Changes to a minibinder against ribosome-binding factor A

The target was bacterial ribosome-binding factor A: MSQRVQRVSELVKRELSMVLERHYRMDNAILTVHEVRATPDLKQCFAYVGIISTAGNEESIIEKLNKQRGAIQREVHKRIVMKNSPQIFFRLDKSVERGVKILNAIDNLPPPADPLPEGEEEPEMK

The starting minibinder was: QSEEEREEYIEIPEELLEMLDDLLEYIENGNFDEARKTIRELMRRGERYFGKKMQEILRRIMRFLQ

Structure prediction before any mutation:
């Protein structure tokens, strides 16, 4: 990824995050822009959005964001001074969603038993 | 018509997503030997597919499993 593409990606990520938080808040979901990947020609950006929702409607939320893409892009472009204003496409961040589930599982593990002696393995118990 | 709309985005291979599902199961079941193997492979194969946020998550998981 070139330095120009990387800078545009980070700039769009920052401004998109602010626009979503200020103008597109949802009562039952929290939206987080995890990453933006601009194309090399800077005409398109793919925004990978993490969604925390109690209703399990993450795909529906992404569809709604993409239906509102024109308005969202106009708000983002007001905040970015660029000759080429990229189109923004929203995608659900499928990998980060899974990663967060794993971190939550780690946090919910019971504490380990007392440390085992060096070089010993604890026998399996019922 | 409109079947060409999906150009220019990076798709994460389904196999990598399946490996993440496997990793969750290994950790929940206490199968940490398999979890270590899986996270090492995810970090190696996922380098070009996963973004910065996901790479940070994988490093946290790796640190727990060490």
């Amino acid at each position: 990824m070139s330095q120009r593409v990387q800078r545009v990606s980070e700039l769009v990520k920052r401004e998109l995050s602010m626009v979503l938080e200020r103008h597109y808040r949802m009562d039952n979901a929290i939206l987080t822009v995890h990453e933006v990947r601009a194309t090399p020609d800077l005409k398109q950006c793919f925004a990978y959005v993490g969604i925390i929702s109690t209703a399990g409607n993450e795909e529906s939320i992404i569809e709604k964001l993409n239906k509102q893409r024109g308005a969202i892009q106009r708000e983002v472009h007001k905040r970015i001074v660029m000759k080429n204003s990229p189109q923004i496409f929203f995608r659900l961040d499928k990998s980060v969603e899974r990663g967060v589930k794993i971190l939550n599982a780690i946090d919910n593990l019971p504490p380990p038993a007392d440390p085992l002696p060096e070089g010993e393995e604890e026998p399996e118990m019922k | 018509q409109s079947e060409e709309e999906r150009e220019e985005y990076i798709e994460i291979p389904e196999e990598l997503l399946e490996m993440l599902d496997d990793l969750l199961e290994y950790i929940e079941n206490g199968n940490f030997d398999e979890a270590r193997k899986t996270i090492r492979e995810l970090m190696r194969r996922g380098e070009r597919y996963f973004g910065k946020k996901m790479q940070e998550i994988l490093r946290r998981i790796m640190r727990f499993l060490q």

All the structures and binding effects here were predicted by computation, not measured.

We looked first at I10L/G51T, and the predicted call was enhanced binding. In a binder loop, G51 had only grazed target E35, whereas threonine offered a side chain to rest against it. Binder L10 kept the backbone hydrogen bond to target Y48 but gave up packing on R37, which the binder's Y9 took up. Either change could have helped, and this variant became the working design.

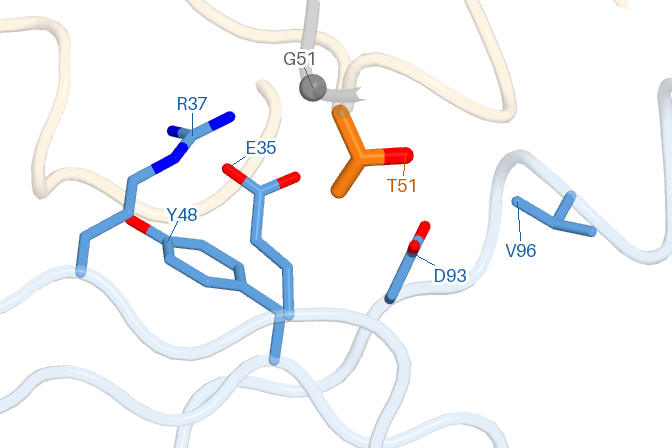
G51T near target E35, Y48 and D93, with the old side chain gray, the new one orange and target residues blue. In every panel, a dashed line is a polar contact in that particular model; a bond that most other predictions lack is treated as absent in the text.

Put simply, E8K/I57L made the binder stick more tightly in the prediction. Binder position 8 kept its backbone bonds to target R37 and Y48, though lysine may have suited the nearby charges better. In the binder's fourth helix, L57 reached target V96 as well as G99 and L103, perhaps fitting that nonpolar patch more closely. Both changes were carried forward.

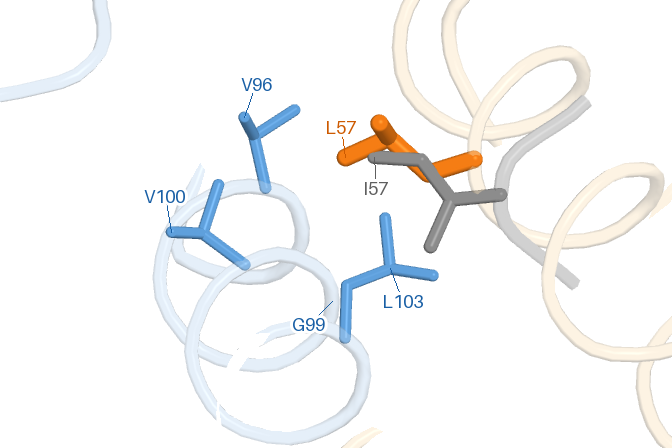
I57L beside target V96, G99, V100 and L103.

The thing to know about L17I/E28V is that it greatly weakened the modelled interaction. In the binder's second helix, L17 had lain against target K94, S95 and R98, while E28 hardly reached A105. No reliable complex emerged, so I can only suggest that isoleucine, which branches nearer the backbone, fitted poorly. The working design stayed as it was.

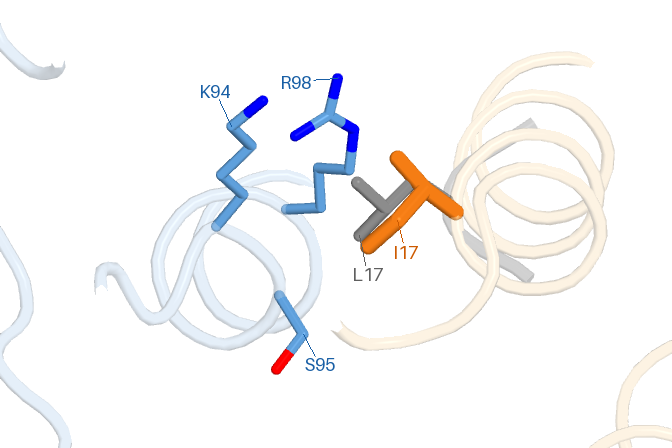
L17I laid onto the earlier pose, with target K94, S95 and R98.

Under Y9W/I61L, predicted affinity went down sharply. The binder's Y9 had hydrogen-bonded to the backbone of target A38 and packed against T39; tryptophan, bulkier and without a hydroxyl, did neither. In the fourth helix, L61 held on to target I102 and L103 but lost I106. Separate parts of the interface suffered, and either could explain the drop.

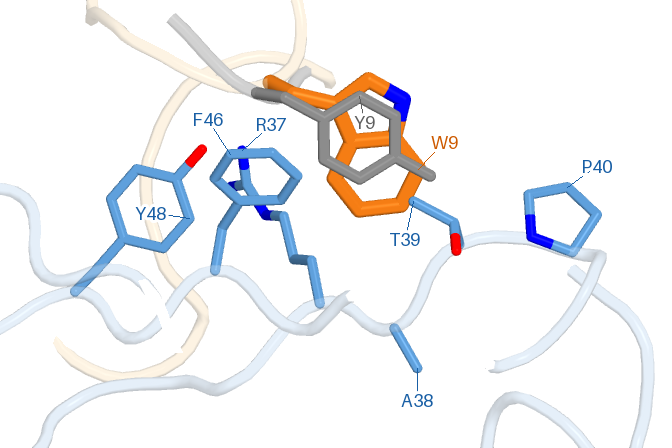
Y9W among target R37, A38, T39 and F46.

Next came K8E/L57E, and the predicted call was greatly reduced binding. The variant could not be placed with confidence. Binder L57 had covered target V96, G99 and L103, and burying a charged glutamate there would probably be costly, although the charge reversal at binder position 8 may also have contributed.

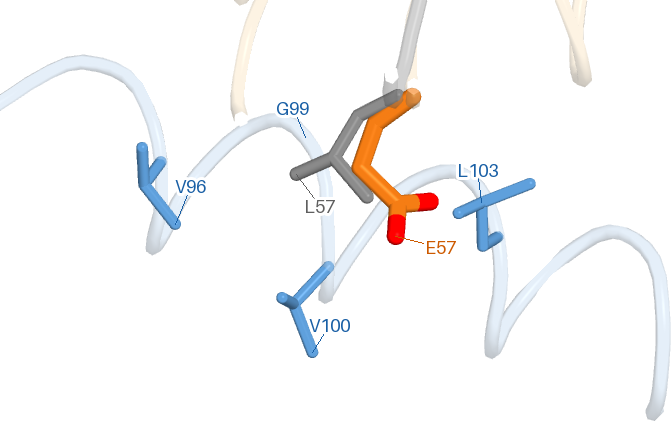
L57E laid onto the earlier pose, with target V96, G99 and L103.

In short, E14K/K53P was predicted to make the binder stick far more tightly. Binder position 14 lost its salt bridge to target K94, while position 53 moved from target V96 to H34. Elsewhere, binder I12 gained contact with target D93, L20 with I102, and the backbone of Y49 with R37. Proline restricts the backbone and may have steadied the start of the fourth helix, but its effect was not isolated. Both changes entered the working design.

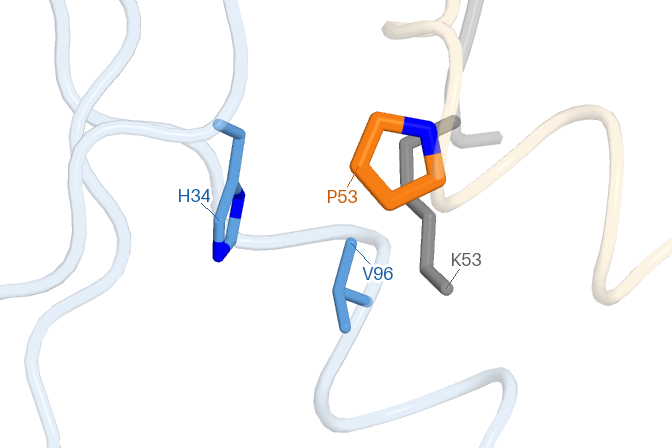
K53P beside target H34 and V96.

What mattered about D21M/R63E was that it severely weakened the computed interaction. Binder D21 had formed a salt bridge with target R98, which uncharged methionine could not replace, whereas binder R63 had made no lasting contact. The missing charge pair seemed the likelier cause, though there was no dependable structure to check.

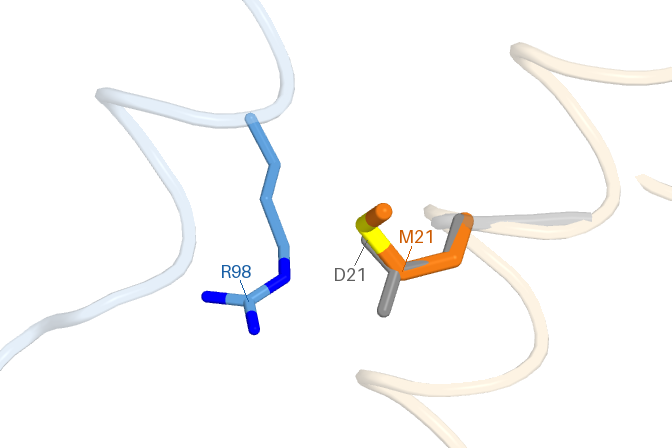
D21M laid onto the earlier pose, with target R98.

Under I27V/F64S, expected affinity held about steady. Binder V27 kept target I106 and traded L109 for A105. Serine at binder position 64 still touched target I106 but lost the ring's contacts with L109, P123 and M125, while binder L65 replaced I61 against I106. This end of the interface seemed able to repack. With no clear gain, the changes were not kept.

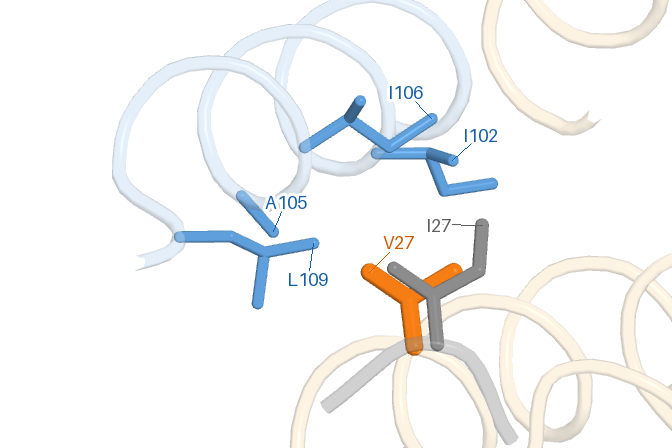
I27V among target I102, A105, I106 and L109.

For K8E/T51G, the prediction was much reduced binding. Binder T51 had nestled against target H34, E35 and Y48 and hydrogen-bonded to D93; glycine merely brushed E35 and R37. The binder shifted, its E8 backbone bonded to target R91 instead of R37 and Y48, and its Y9 lost the bond to A38. Either reversal could have started that movement.

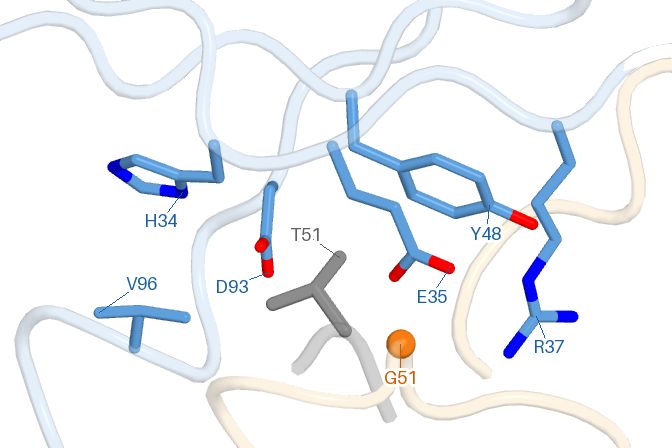
T51G near target H34, E35, Y48 and D93.

Put simply, L10M/T51G made the modelled binder stick far less tightly. Binder M10 preserved the backbone bond to target Y48, but G51 had no steady contact, and its neighbour K52 let go of target E35. Two variants without T51 had now fared badly, which suggested that threonine anchored this loop, although each carried a second change.

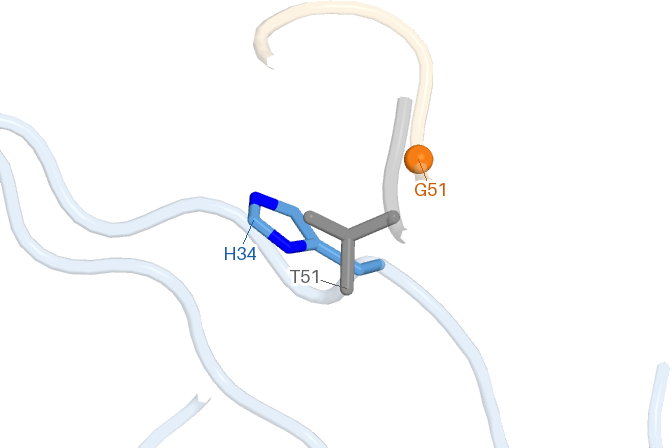
T51G near target H34, with the old binder laid onto the new pose.

The point about K8S/L17S is that it greatly weakened the predicted interaction. Binder S17 hydrogen-bonded to target R98 but lost leucine's packing across K94, S95 and R98. The binder shifted, bringing its residues 8 to 10 to target L92 and drawing its Y9 away from target R37, A38 and T39. The new contacts apparently did not repay those lost.

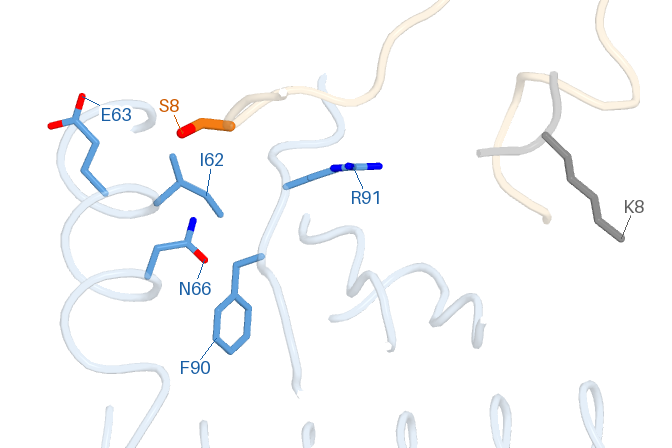
K8S near target I62, F90 and R91, with the old binder laid onto the new pose.

Under M54Q/I61M, computed affinity fell steeply, and no trustworthy bound arrangement appeared. Binder M54 had lain over target S95, V96 and G99, and I61 over I102, L103 and I106. A polar amide at the first site and a more flexible chain at the second may have loosened the fourth helix's grip on this largely nonpolar face.

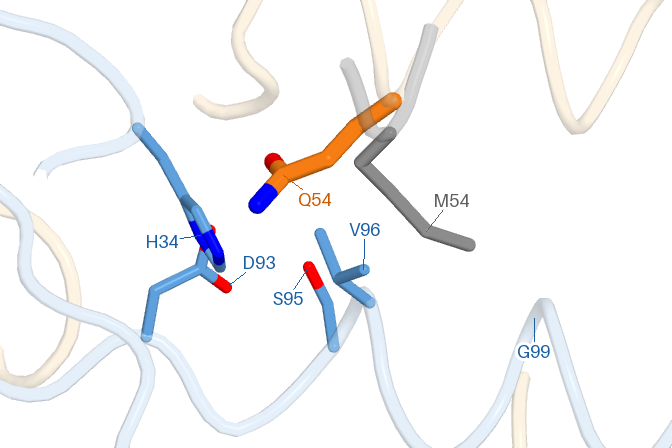
M54Q laid onto the earlier pose, with target S95, V96 and G99.

We then looked at I12K/I27M, where the predicted call was far weaker binding. Binder I12 had rested against target D93, and I27 against I106 and L109. One might expect lysine to pair with that aspartate, but the variant's placement was too uncertain to tell, so the contacts left this result unexplained.

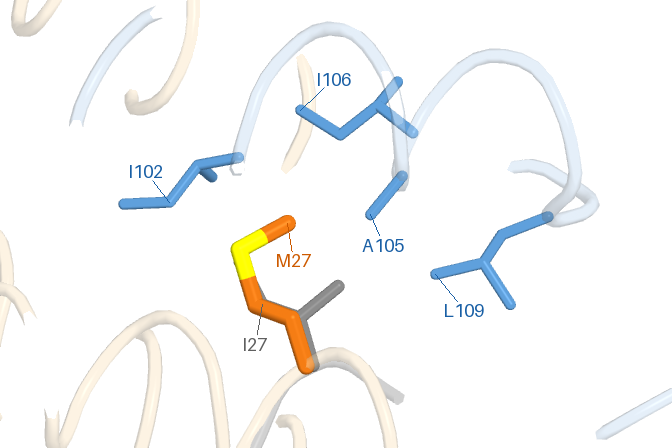
I27M beside target I102, A105, I106 and L109.

In plain terms, Y9I/K52N was predicted to make the binder stick much less tightly. Binder Y9 had spread across target R37, A38, T39 and F46, whereas isoleucine found no stable contact. Binder N52 lost packing on target E35 but kept the backbone bond to it. Losing the tyrosine was probably the larger cost.

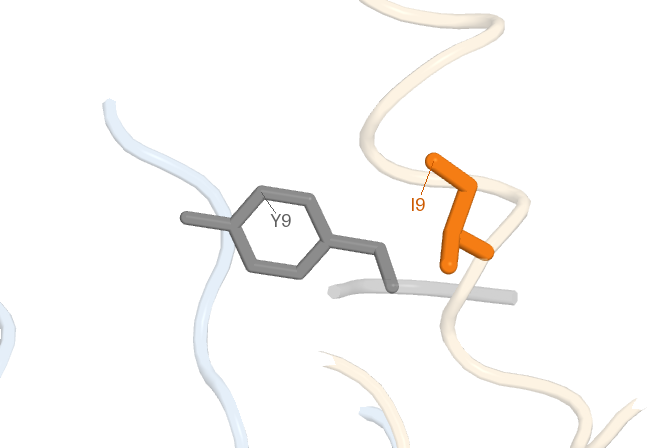
Y9I with the old binder laid onto the new pose and no target residue close enough to draw.

The thing to know about K8I/M54L is that it weakened the modelled interaction greatly. Binder I8 retained the backbone bonds to target R37 and Y48. L54 still met target S95 and V96 but no longer G99, and binder I12, L20 and F50 also lost packing. Methionine's longer reach may have suited the space beside that glycine, though removing the lysine could also have mattered.

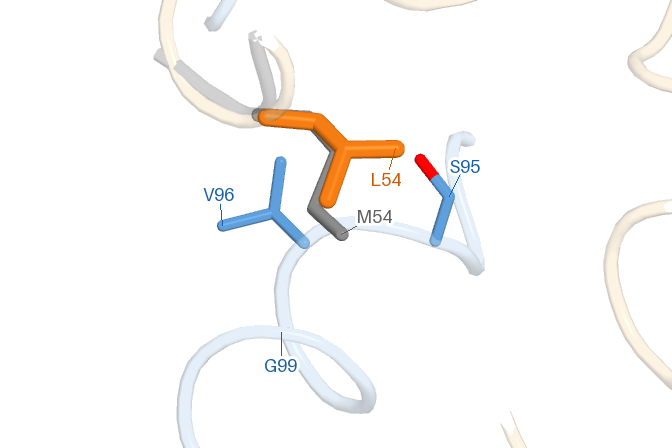
M54L against target S95, V96 and G99.

Under K8L/F64L, predicted affinity went down. Binder L64 kept target I106 but fell short of L109, P123 and M125, while the backbone bonds at binder position 8 survived. Since a similar loss at position 64 had been tolerated alongside I27V, I would suspect the missing lysine, although the contacts did not show why.

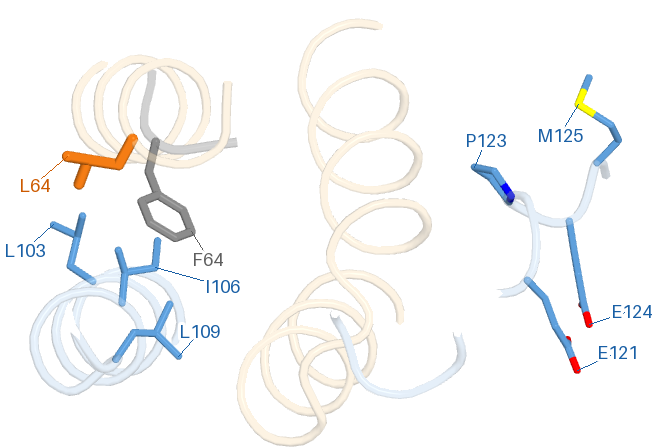
F64L near target I106, L109, P123 and M125.

For D21W/F50S, the predicted call was greatly reduced binding, and the binder found no convincing position. Tryptophan removed the charge that had paired with target R98, and serine removed the binder loop's ring from target S95. This second poor result without D21 fitted a role for the salt bridge, without isolating it.

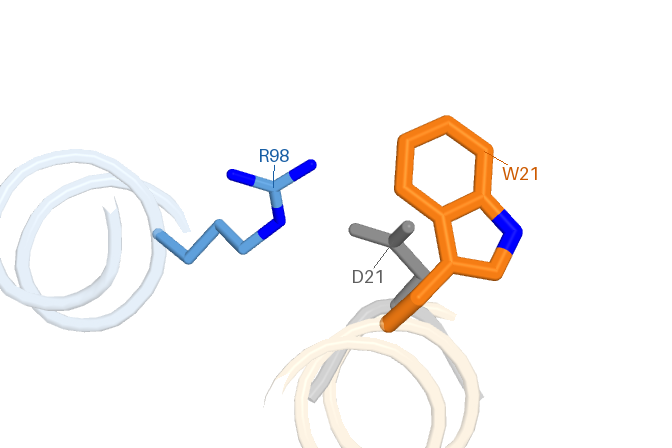
D21W laid onto the earlier pose, with target R98.

Put simply, Y9L/I61E left the binder sticking far less tightly in the prediction, with no reliable complex to inspect. Binder I61 had sat among target I102, L103 and I106, probably a poor place for a charge, and the variant also gave up tyrosine's ring against target F46 and its bond to A38.

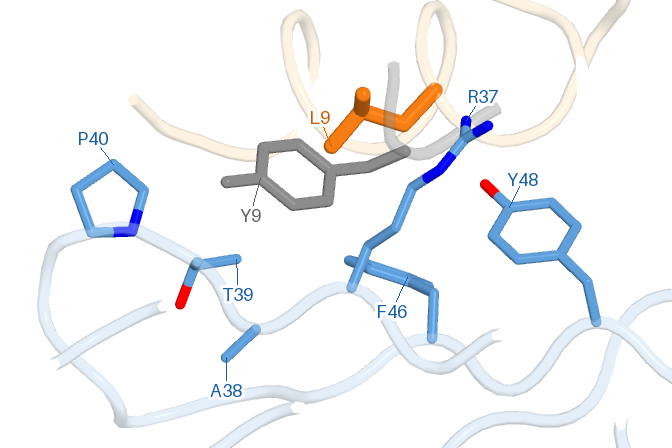
Y9L near target R37, A38, T39 and F46.

What we learned about Y9L/F32L was that it weakened the computed interaction. Binder L9 still packed against target R37 and F46 and kept its backbone bonds, but lost A38 and T39. In the third helix, L32 scarcely reached target L109, where phenylalanine had packed. Leucine seemed only a partial substitute for either ring, and neither change was kept.

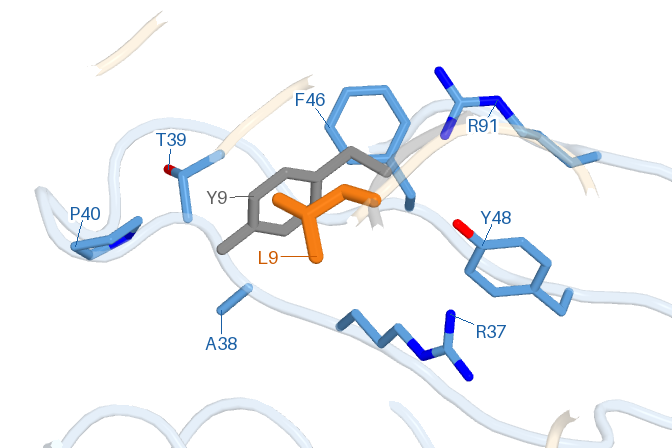
Y9L among target R37, A38, T39, F46, Y48 and R91.

The best design overall therefore carried E8K/I10L/E14K/G51T/K53P/I57L. It was predicted to bind far better than the start, with a confidently modelled interface, and its sequence was: QSEEEREKYLEIPKELLEMLDDLLEYIENGNFDEARKTIRELMRRGERYFTKPMQELLRRIMRFLQ

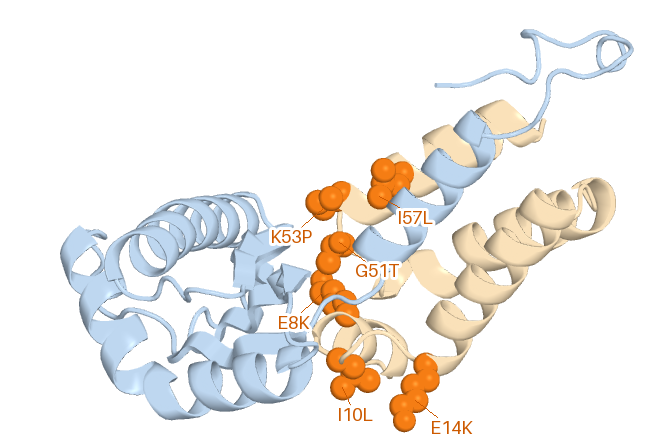
The final complex, with the target pale blue, the binder pale orange and side chains that differ from the start as orange spheres.

So what did this target want? Along its helix from S95 to I106, the predictions favored nonpolar binder side chains of the appropriate shape: leucines at 17 and 57, methionine at 54 and isoleucine at 61, with an acidic D21 facing target R98. Along the target's strands, they favored backbone hydrogen bonds from binder residues 8 to 10, with lysine at 8 and a tyrosine at 9 that could both pack and bond to target A38. Near target H34, E35 and D93, they favored a small hydrogen-bonding threonine at binder position 51 and proline at 53.

Because the changes came in pairs, these preferences remained inferences. The predictions tolerated smaller side chains at binder positions 27 and 64 in one combination, but argued against replacing Y9 or D21, returning 51 to glycine, or putting polar or charged groups at 17, 54, 57 or 61.